Engineer: An arginine stands out on a strand of our target, the LPS-assembly lipoprotein from Rhodospirillales, as a long, charged side chain following a run of small and nonpolar ones.

The target sequence is: MSLSRRELARFLAGTAALGPAFALAACGFQPLYGQRANNESVAASLASVRVEPLSDRAGQQMHNFLRDRLNPTGQPLSPSYRLELQLFETVTEFGVLRDETATRANLRMSADFALLNYDGQSPLLAGRSSSTTSFDILTNPFATAVSEDDARARALRELADDIETRLALYFSR

The starting binder, a nanobody, is: QLQLVESGGGLVQAGGSMRLSCAASRNIGDYEVGWHRQAPGKQRELVAKIFSWFIYYADSVKGRFTISRDNTKNTVYLQMNSLKVEDTAVYYCAAGEQYGDFDYWGQGTQVTVSS

In silico complex, binder last:
Amino acid sequence: MSLSRRELARFLAGTAALGPAFALAACGFQPLYGQRANNESVAASLASVRVEPLSDRAGQQMHNFLRDRLNPTGQPLSPSYRLELQLFETVTEFGVLRDETATRANLRMSADFALLNYDGQSPLLAGRSSSTTSFDILTNPFATAVSEDDARARALRELADDIETRLALYFSR
Amino acid sequence: QLQLVESGGGLVQAGGSMRLSCAASRNIGDYEVGWHRQAPGKQRELVAKIFSWFIYYADSVKGRFTISRDNTKNTVYLQMNSLKVEDTAVYYCAAGEQYGDFDYWGQGTQVTVSS
């Protein structure tokens, strides 16, 4: 097995031409380190958000889910931002049996939200998040209520996750 | 594509009132909607905008102008009271799917305030 010096030189030349391109792509590993530092800066910004209270039961659940995500170590003593929300819920029944009773329902939860500077009146970021979950309509009304409450909690968790993601993206600019 | 059509402009005397309408080709309840104006020889400026419960007014119109929407008619209104000559401009309706951005624009309606 013998390779000519020309064949080896052509192989090495091709490899060398690709090497500088990999070096430029390797500067992309700074995004992992810079992304870790950026993630710490984003986490600090999220931790400085005060979630404004909501008055009803679903609102209190949403408030808790948002605080668990944004402020895992407790509410900020000196918040830089505040988050305001309104929730909207719609329930639609379906899956009709032979006796014309519904067997399932869709629960759609929507949240309008705004991020503001703590003392500001104009939103820095605003939007709407929506989630649809379903639950079974059972012959036992208590079991149906439990199933509905679970669907609501699942929808609220999805909204809280989405809002956290949108806030994180905003702060990562 | 969302289309916006302004109406209600015209000639009005100073101190008078006028109501502009912006009819949308489909439901815009999820949109940020705003009114902008451009006076002759000047830059276009935001006058008022609405998103969900948030309403903004430029300082020059605060207390005189009111923005509102009727989602059953896909329409946004600008009620203009105590009009001044400096309110003379072409008024544009604009809408955006994301807060802070206006992607869709109407053709404009002329408002002329005479002294």
């Amino acid at each position: 097995m013998s390779l000519s010096r020309r064949e080896l030189a052509r192989f090495l030349a091709g490899t060398a031409a690709l090497g500088p391109a990999f070096a430029l792509a390797a500067c992309g590993f700074q995004p992992l380190y810079g992304q870790r530092a950026n993630n710490e800066s984003v986490a600090a910004s999220l931790a400085s958000v005060r979630v404004e209270p909501l008055s009803d039961r679903a609102g209190q659940q949403m408030h808790n889910f948002l605080r668990d995500r944004l402020n895992p170590t407790g509410q900020p003593l000196s918040p830089s931002y505040r988050l305001e929300l309104q929730l909207f819920e719609t329930v639609t029944e379906f899956g009709v049996l032979r006796d014309e009773t519904a067997t399932r329902a869709n629960l759609r939860m929507s949240a309008d939200f705004a991020l503001l500077n703590y003392d500001g009146q104009s939103p820095l970021l605003a939007g709407r998040s929506s989630s649809t979950t379903s639950f079974d309509i059972l012959t036992n009304p208590f079991a149906t209520a439990v199933s509905e409450d679970d669907a609501r909690a699942r929808a609220l968790r999805e909204l809280a996750d989405d809002i956290e993601t949108r806030l994180a993206l905003y702060f990562s600019r | 594509q969302l289309q916006l059509v302004e109406s209600g402009g015209g000639l009005v005397q100073a101190g008078g009132s006028m109501r502009l309408s912006c009819a949308a080709s489909r439901n815009i309840g999820d949109y940020e909607v705003g009114w902008h104006r451009q006076a002759p020889g000047k830059q276009r400026e935001l006058v008022a905008k609405i998103f969900s419960w948030f309403i903004y007014y430029a300082d020059s119109v605060k207390g005189r102008f009111t923005i509102s929407r009727d989602n059953t008619k896909n329409t946004v209104y600008l009620q203009m009271n105590s009009l001044k000559v400096e309110d003379t401009a072409v008024y544009y309706c604009a809408a955006g799917e994301q807060y802070g951005d206006f992607d869709y624009w109407g053709q404009g309606t002329q408002v002329t305030v005479s002294s």

Analyst: Every structure and effect on binding here is computed rather than measured. Numbering is sequential along each chain and follows no antibody scheme. Each trial modifies the best design so far, the reference.

Engineer: If the binder carried D to E at position 30, S to G at 52, W to S at 53 and Y to R at 99, would binding get stronger?

Analyst: No, it is predicted to weaken instead. The substitutions span all three binding loops, the CDRs, but neither design has a reliable placement on the target, so contacts cannot explain the drop.

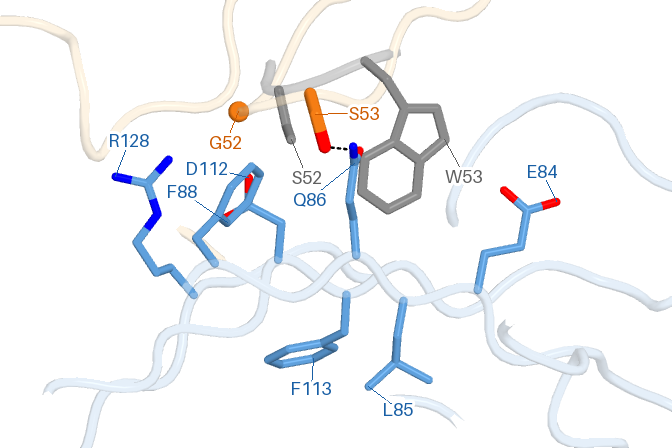
W to S at position 53 and S to G at 52 near target E84, D112 and F113, with old side chains gray, new ones orange and target residues blue. The close-ups each come from a single predicted structure, whose polar contacts are dashed; the text goes by what most predictions agree on, which may be fewer bonds.

Engineer: True or false: with G to D at position 29 and Y to F at 99, the binder holds less tightly than the reference.

Analyst: False; predicted binding is roughly equal. CDR1 gains a negative charge and CDR3 loses a hydroxyl, yet the binder still finds no definite position. The starting design remains the reference.

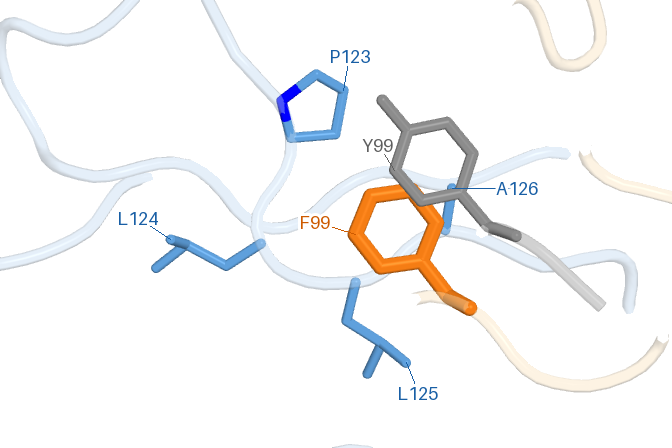
Y to F at position 99, with target residues P123 to A126.

Engineer: Following G to D at position 29, Y to F at 99, G to D at 100 and F to W at 102, how does the binder compare?

Analyst: It is predicted to bind better, and all four substitutions carry forward. A defined interface appears: binder D29 forms a salt bridge with target R128, and the F99 ring lies against the target's nonpolar P123, L124, L125 and A126. Only D100 and W102 distinguish this trial from the previous one, and neither keeps a steady hold on the target. They may help by shaping CDR3.

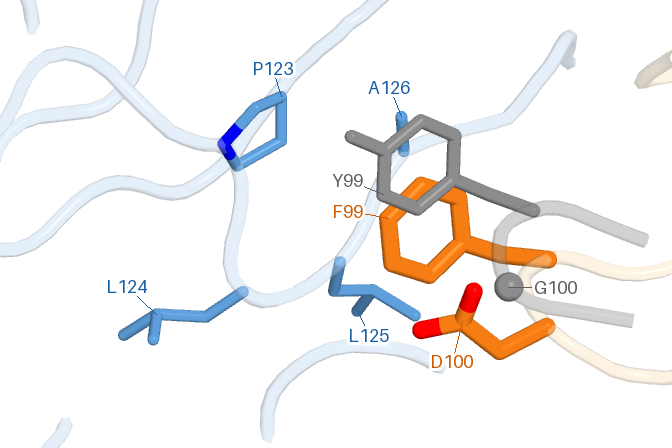
Y to F at position 99 and G to D at 100, with target residues P123 to A126.

Engineer: Good or bad for binding: D to S at position 29 and S to G at 52?

Analyst: Very bad, the prediction says, and the placement becomes uncertain. Serine lacks the charge that pairs D29 with target R128. In CDR2, glycine lacks the hydroxyl of S52, a residue that hydrogen-bonds to target D112. Either loss could be responsible.

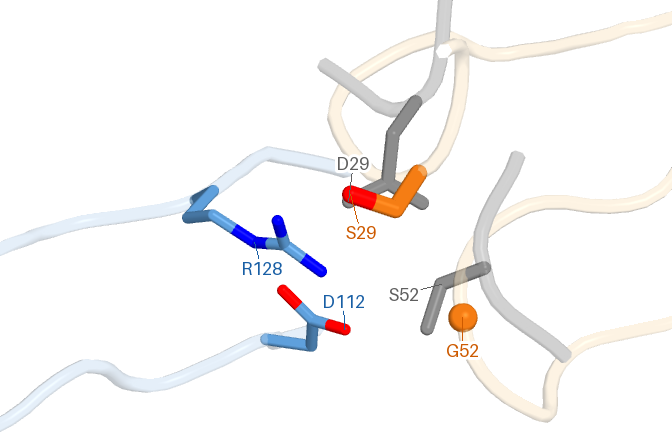
S to G at position 52 and D to S at 29, with target D112 and R128.

Engineer: Does D to F at position 30, with F to N at 99, reduce binding?

Analyst: Yes, it greatly reduces predicted binding, leaving no trustworthy arrangement. In the reference, binder D30 also forms a salt bridge with target R128, which phenylalanine cannot do. The small, polar asparagine is probably a poor replacement for a ring covering target P123 to A126.

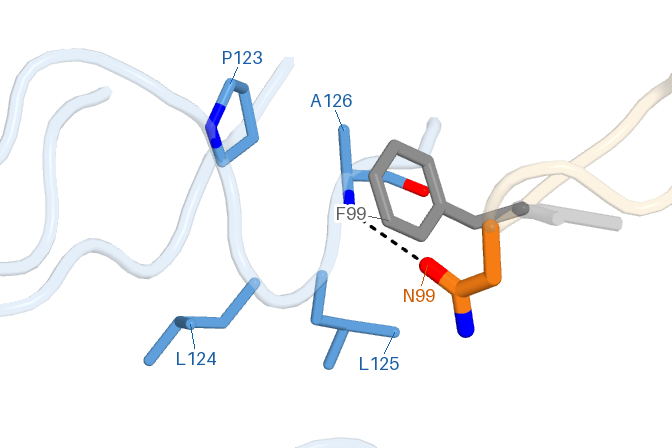
F to N at position 99, with target residues P123 to A126.

Engineer: Is D to Y at position 30, with F to I at 99, harmful or helpful?

Analyst: Very harmful, apparently, and the prediction cannot settle where the binder sits. The salt bridge from position 30 to target R128 is again removed. Isoleucine keeps position 99 nonpolar, but its branched shape may fit target P123 to A126 less well than a flat ring.

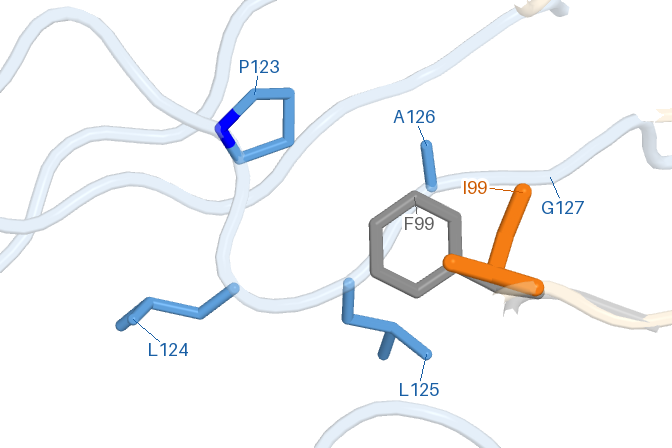
F to I at position 99, overlaid on the earlier design's pose, with target residues P123 to G127.

Engineer: If the binder carried E to L at position 32 and F to V at 54, would binding get stronger?

Analyst: Yes, it is expected to get much stronger, and this becomes the reference. Binder F54 rests against target F113, A114 and P123, whereas valine keeps only P123. Meanwhile, neighboring W53 gains a hydrogen bond to target E84 and contact with target F113, so the smaller side chain may make room for the tryptophan. Position 32 has no lasting target contact before or after, but removing its charge could also contribute.

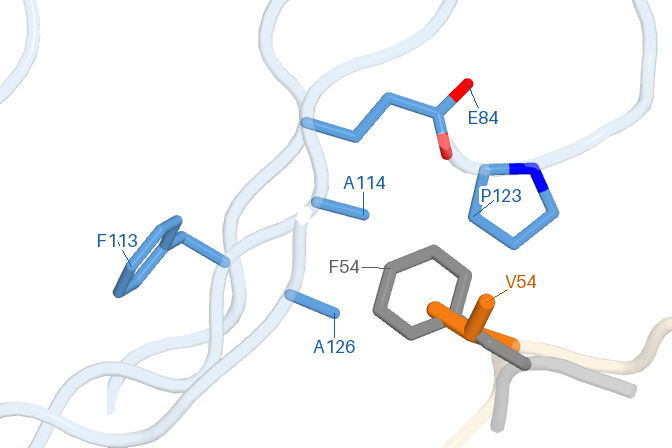
F to V at position 54, with target E84, F113, A114 and P123.

Engineer: True or false: Y to I at position 56, with E to Y at 97, makes binding less tight.

Analyst: True, far less tight in the prediction, with no dependable placement. Binder Y56 leans on S122 in a target loop, which the shorter isoleucine may not reach. E97 has no regular partner on the target, though a bulky ring there might disturb CDR3.

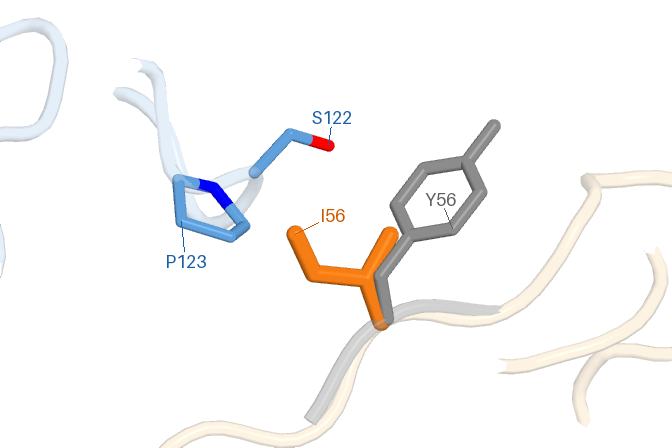
Y to I at position 56, overlaid on the earlier design's pose, with target S122 and P123.

Engineer: After D to W at position 29 and F to Y at 51, how does the binder compare with the reference?

Analyst: It is predicted to bind far worse, and its position is unresolved. D29 only grazes target R128 in this reference, while F51 lies across target D112, A126, G127 and R128. That spot may have no room for an added hydroxyl, or the large tryptophan may disrupt CDR1.

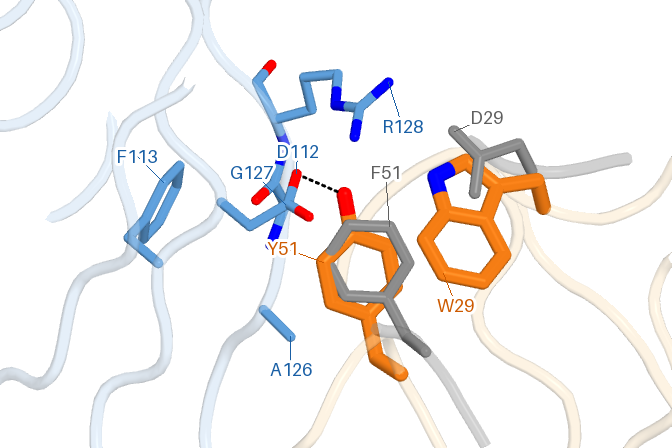
F to Y at position 51 and D to W at 29, with target D112, A126, G127 and R128.

Engineer: Good or bad: V to T at position 54, Y to L at 56, E to R at 97 and F to Y at 99?

Analyst: Bad, by a large predicted margin. Hydroxyls arrive where V54 meets target P123 and where F99 meets target P123 to A126, both largely nonpolar surfaces. The ring against target S122 also goes, and the charge at 97 reverses. With no credible model of the complex, the blame cannot be divided.

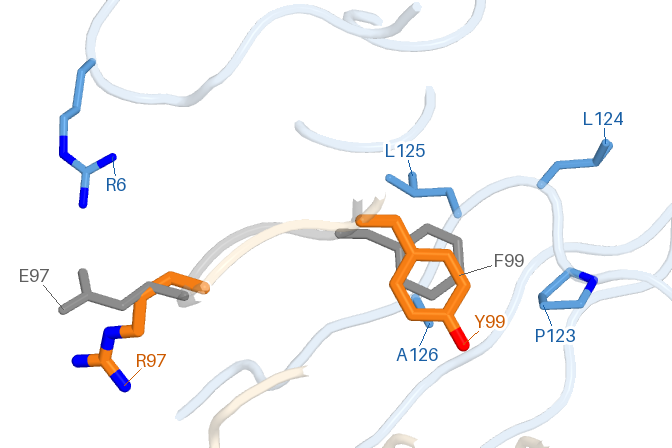
F to Y at position 99 and E to R at 97, overlaid on the earlier design's pose, with target R6 and P123 to A126.

Engineer: Does F to Y at position 99, with W to F at 102, reduce binding?

Analyst: Yes, predicted binding falls. Tyrosine still meets target P123, L125 and A126 but loses L124, perhaps because accommodating the hydroxyl shifts the ring. Neither residue at 102 contacts the target consistently, although an indirect effect remains possible.

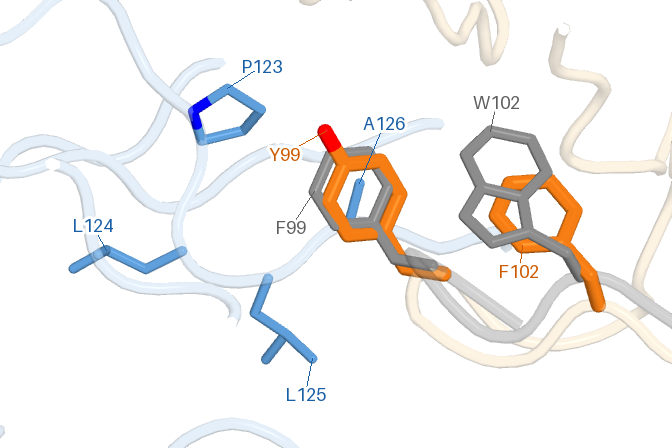
F to Y at position 99 and W to F at 102, with target residues P123 to A126.

Engineer: Is I to M at position 55, with F to V at 99, harmful or helpful?

Analyst: Strongly harmful, going by the prediction. Valine keeps target P123, L124 and L125 but no longer reaches A126. Position 55 merely trades a faint contact with target P123 for one with Q121. Reduced coverage at 99 seems the likelier cause, though it is not isolated.

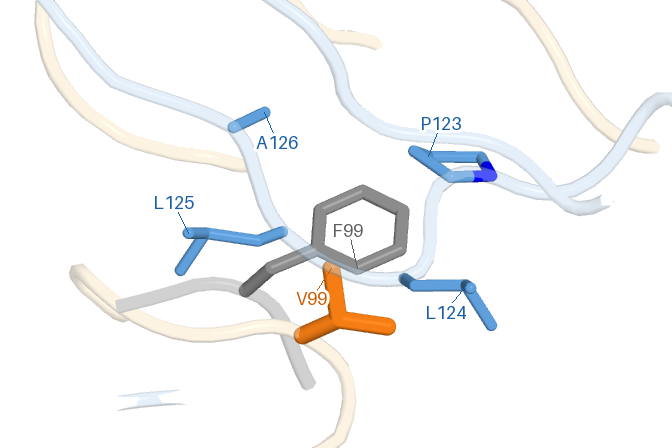
F to V at position 99, with the earlier binder overlaid on the new pose beside target P123 to A126.

Engineer: Would S to K at position 52 and I to F at 55 strengthen binding?

Analyst: No, it is predicted to weaken sharply. Lysine replaces serine's hydrogen bond to target D112 with a salt bridge, but brings its positive charge close to target R128. Binder F51 also loses contact with both those residues. D30 gains a salt bridge with target R128, and F55 only brushes target Q121 to P123. Repulsion and lost packing plausibly outweigh the new charge pairs.

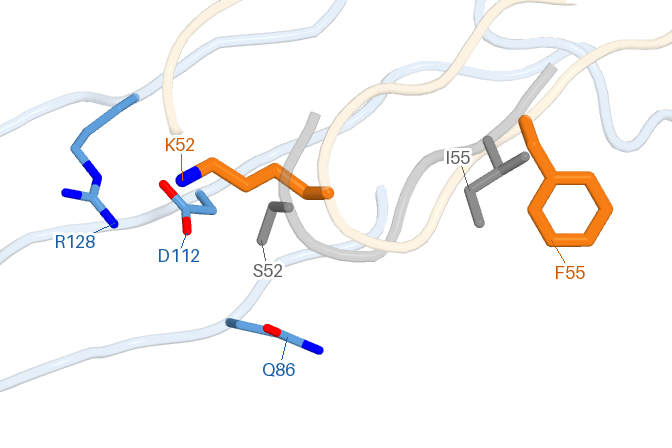
S to K at position 52 and I to F at 55, with target Q86, D112 and R128.

Engineer: True or false: the variant with D to Y at position 30 and Y to F at 56 binds less tightly than the reference.

Analyst: True, as modelled. Tyrosine at 30 rests against target R128 as aspartate does, and F56 touches target P123 as well as S122. These contacts do not explain the decline. Losing the negative charge near the arginine, or the hydroxyl at 56, might.

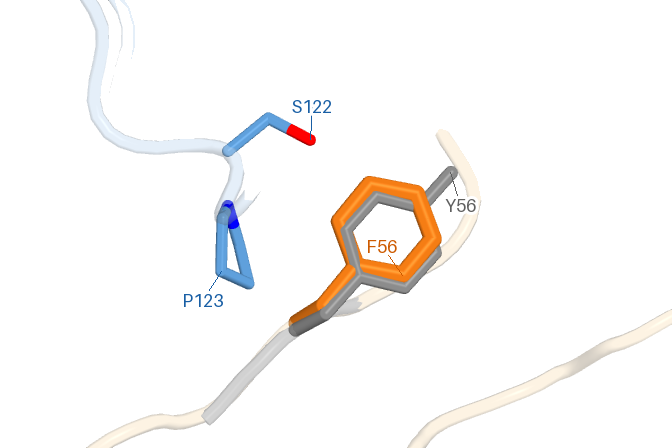
Y to F at position 56, with target S122 and P123.

Engineer: Following F to N at position 51 and F to I at 99, how does the binder compare?

Analyst: Its computed binding is far worse, and no clear docking position emerges. Two rings go together, F51 from around target G127 and R128, and F99 from target P123 to A126. Smaller side chains probably cannot cover that stretch.

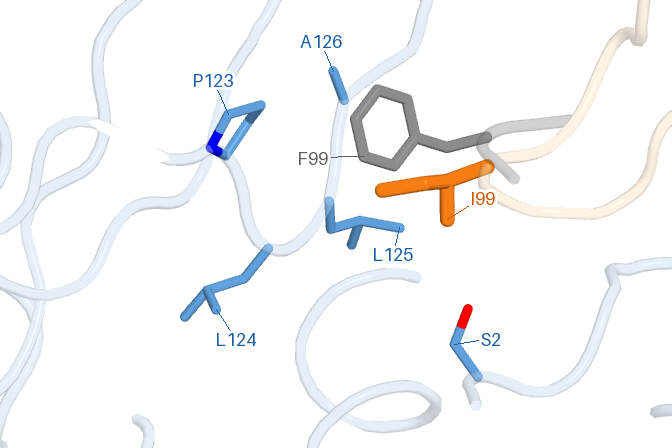
F to I at position 99, overlaid on the earlier design's pose, with target S2 and P123 to A126.

Engineer: Good or bad for binding: Q to R at position 98 and D to E at 101?

Analyst: Good, according to the prediction, and both substitutions are kept. Binder Q98 skims target R166, whereas the new arginine has no persistent target contact, and neither does either acid at 101. The contacts leave this gain unexplained.

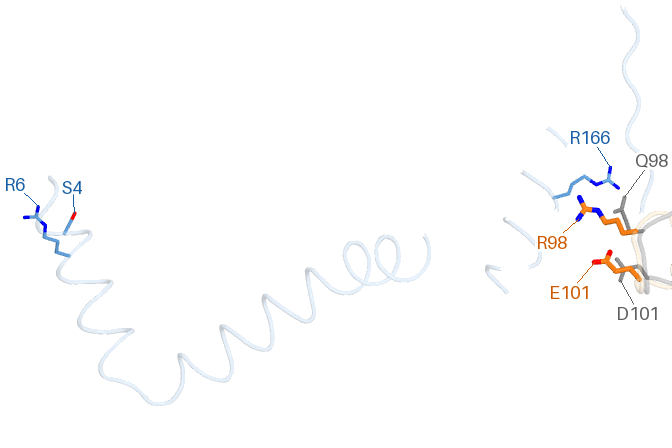
Q to R at position 98 and D to E at 101, with target S4, R6 and R166.

Engineer: Which design is best overall?

Analyst: That last one, which has a confidently modelled interface and is predicted to bind far better than the start. Its new residues are D29, L32, V54, R98, F99, D100, E101 and W102.

Its sequence is: QLQLVESGGGLVQAGGSMRLSCAASRNIDDYLVGWHRQAPGKQRELVAKIFSWVIYYADSVKGRFTISRDNTKNTVYLQMNSLKVEDTAVYYCAAGERFDEWDYWGQGTQVTVSS

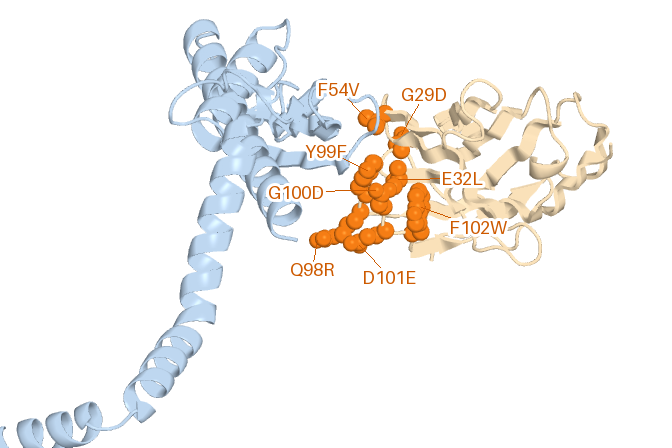
The whole final complex, with the target pale blue, the binder pale orange and side chains that differ from the start as orange spheres.

Engineer: So what does this target want from a binder?

Analyst: The predictions favor aromatic rings spread over its strands. Binder F99 covers target P123 to A126, and F51 covers target D112 and A126 to R128. W53 lies against target E84 to Q86, D112 and F113, with a hydrogen bond to E84.

Around those rings, they favor a small hydrogen-bonding serine at 52 for target D112, a compact valine at 54 for target P123, tyrosine at 56 for target S122 and P123, and aspartate at 30 beside target R128. The CDR3 substitutions around F99 are worth keeping despite their lack of steady contacts.

They disfavor designs with smaller or more polar replacements for the phenylalanines at 51 and 99, aromatics in place of the CDR1 aspartates, and glycine or lysine at 52. Because every trial combines substitutions, each single-position preference remains an inference.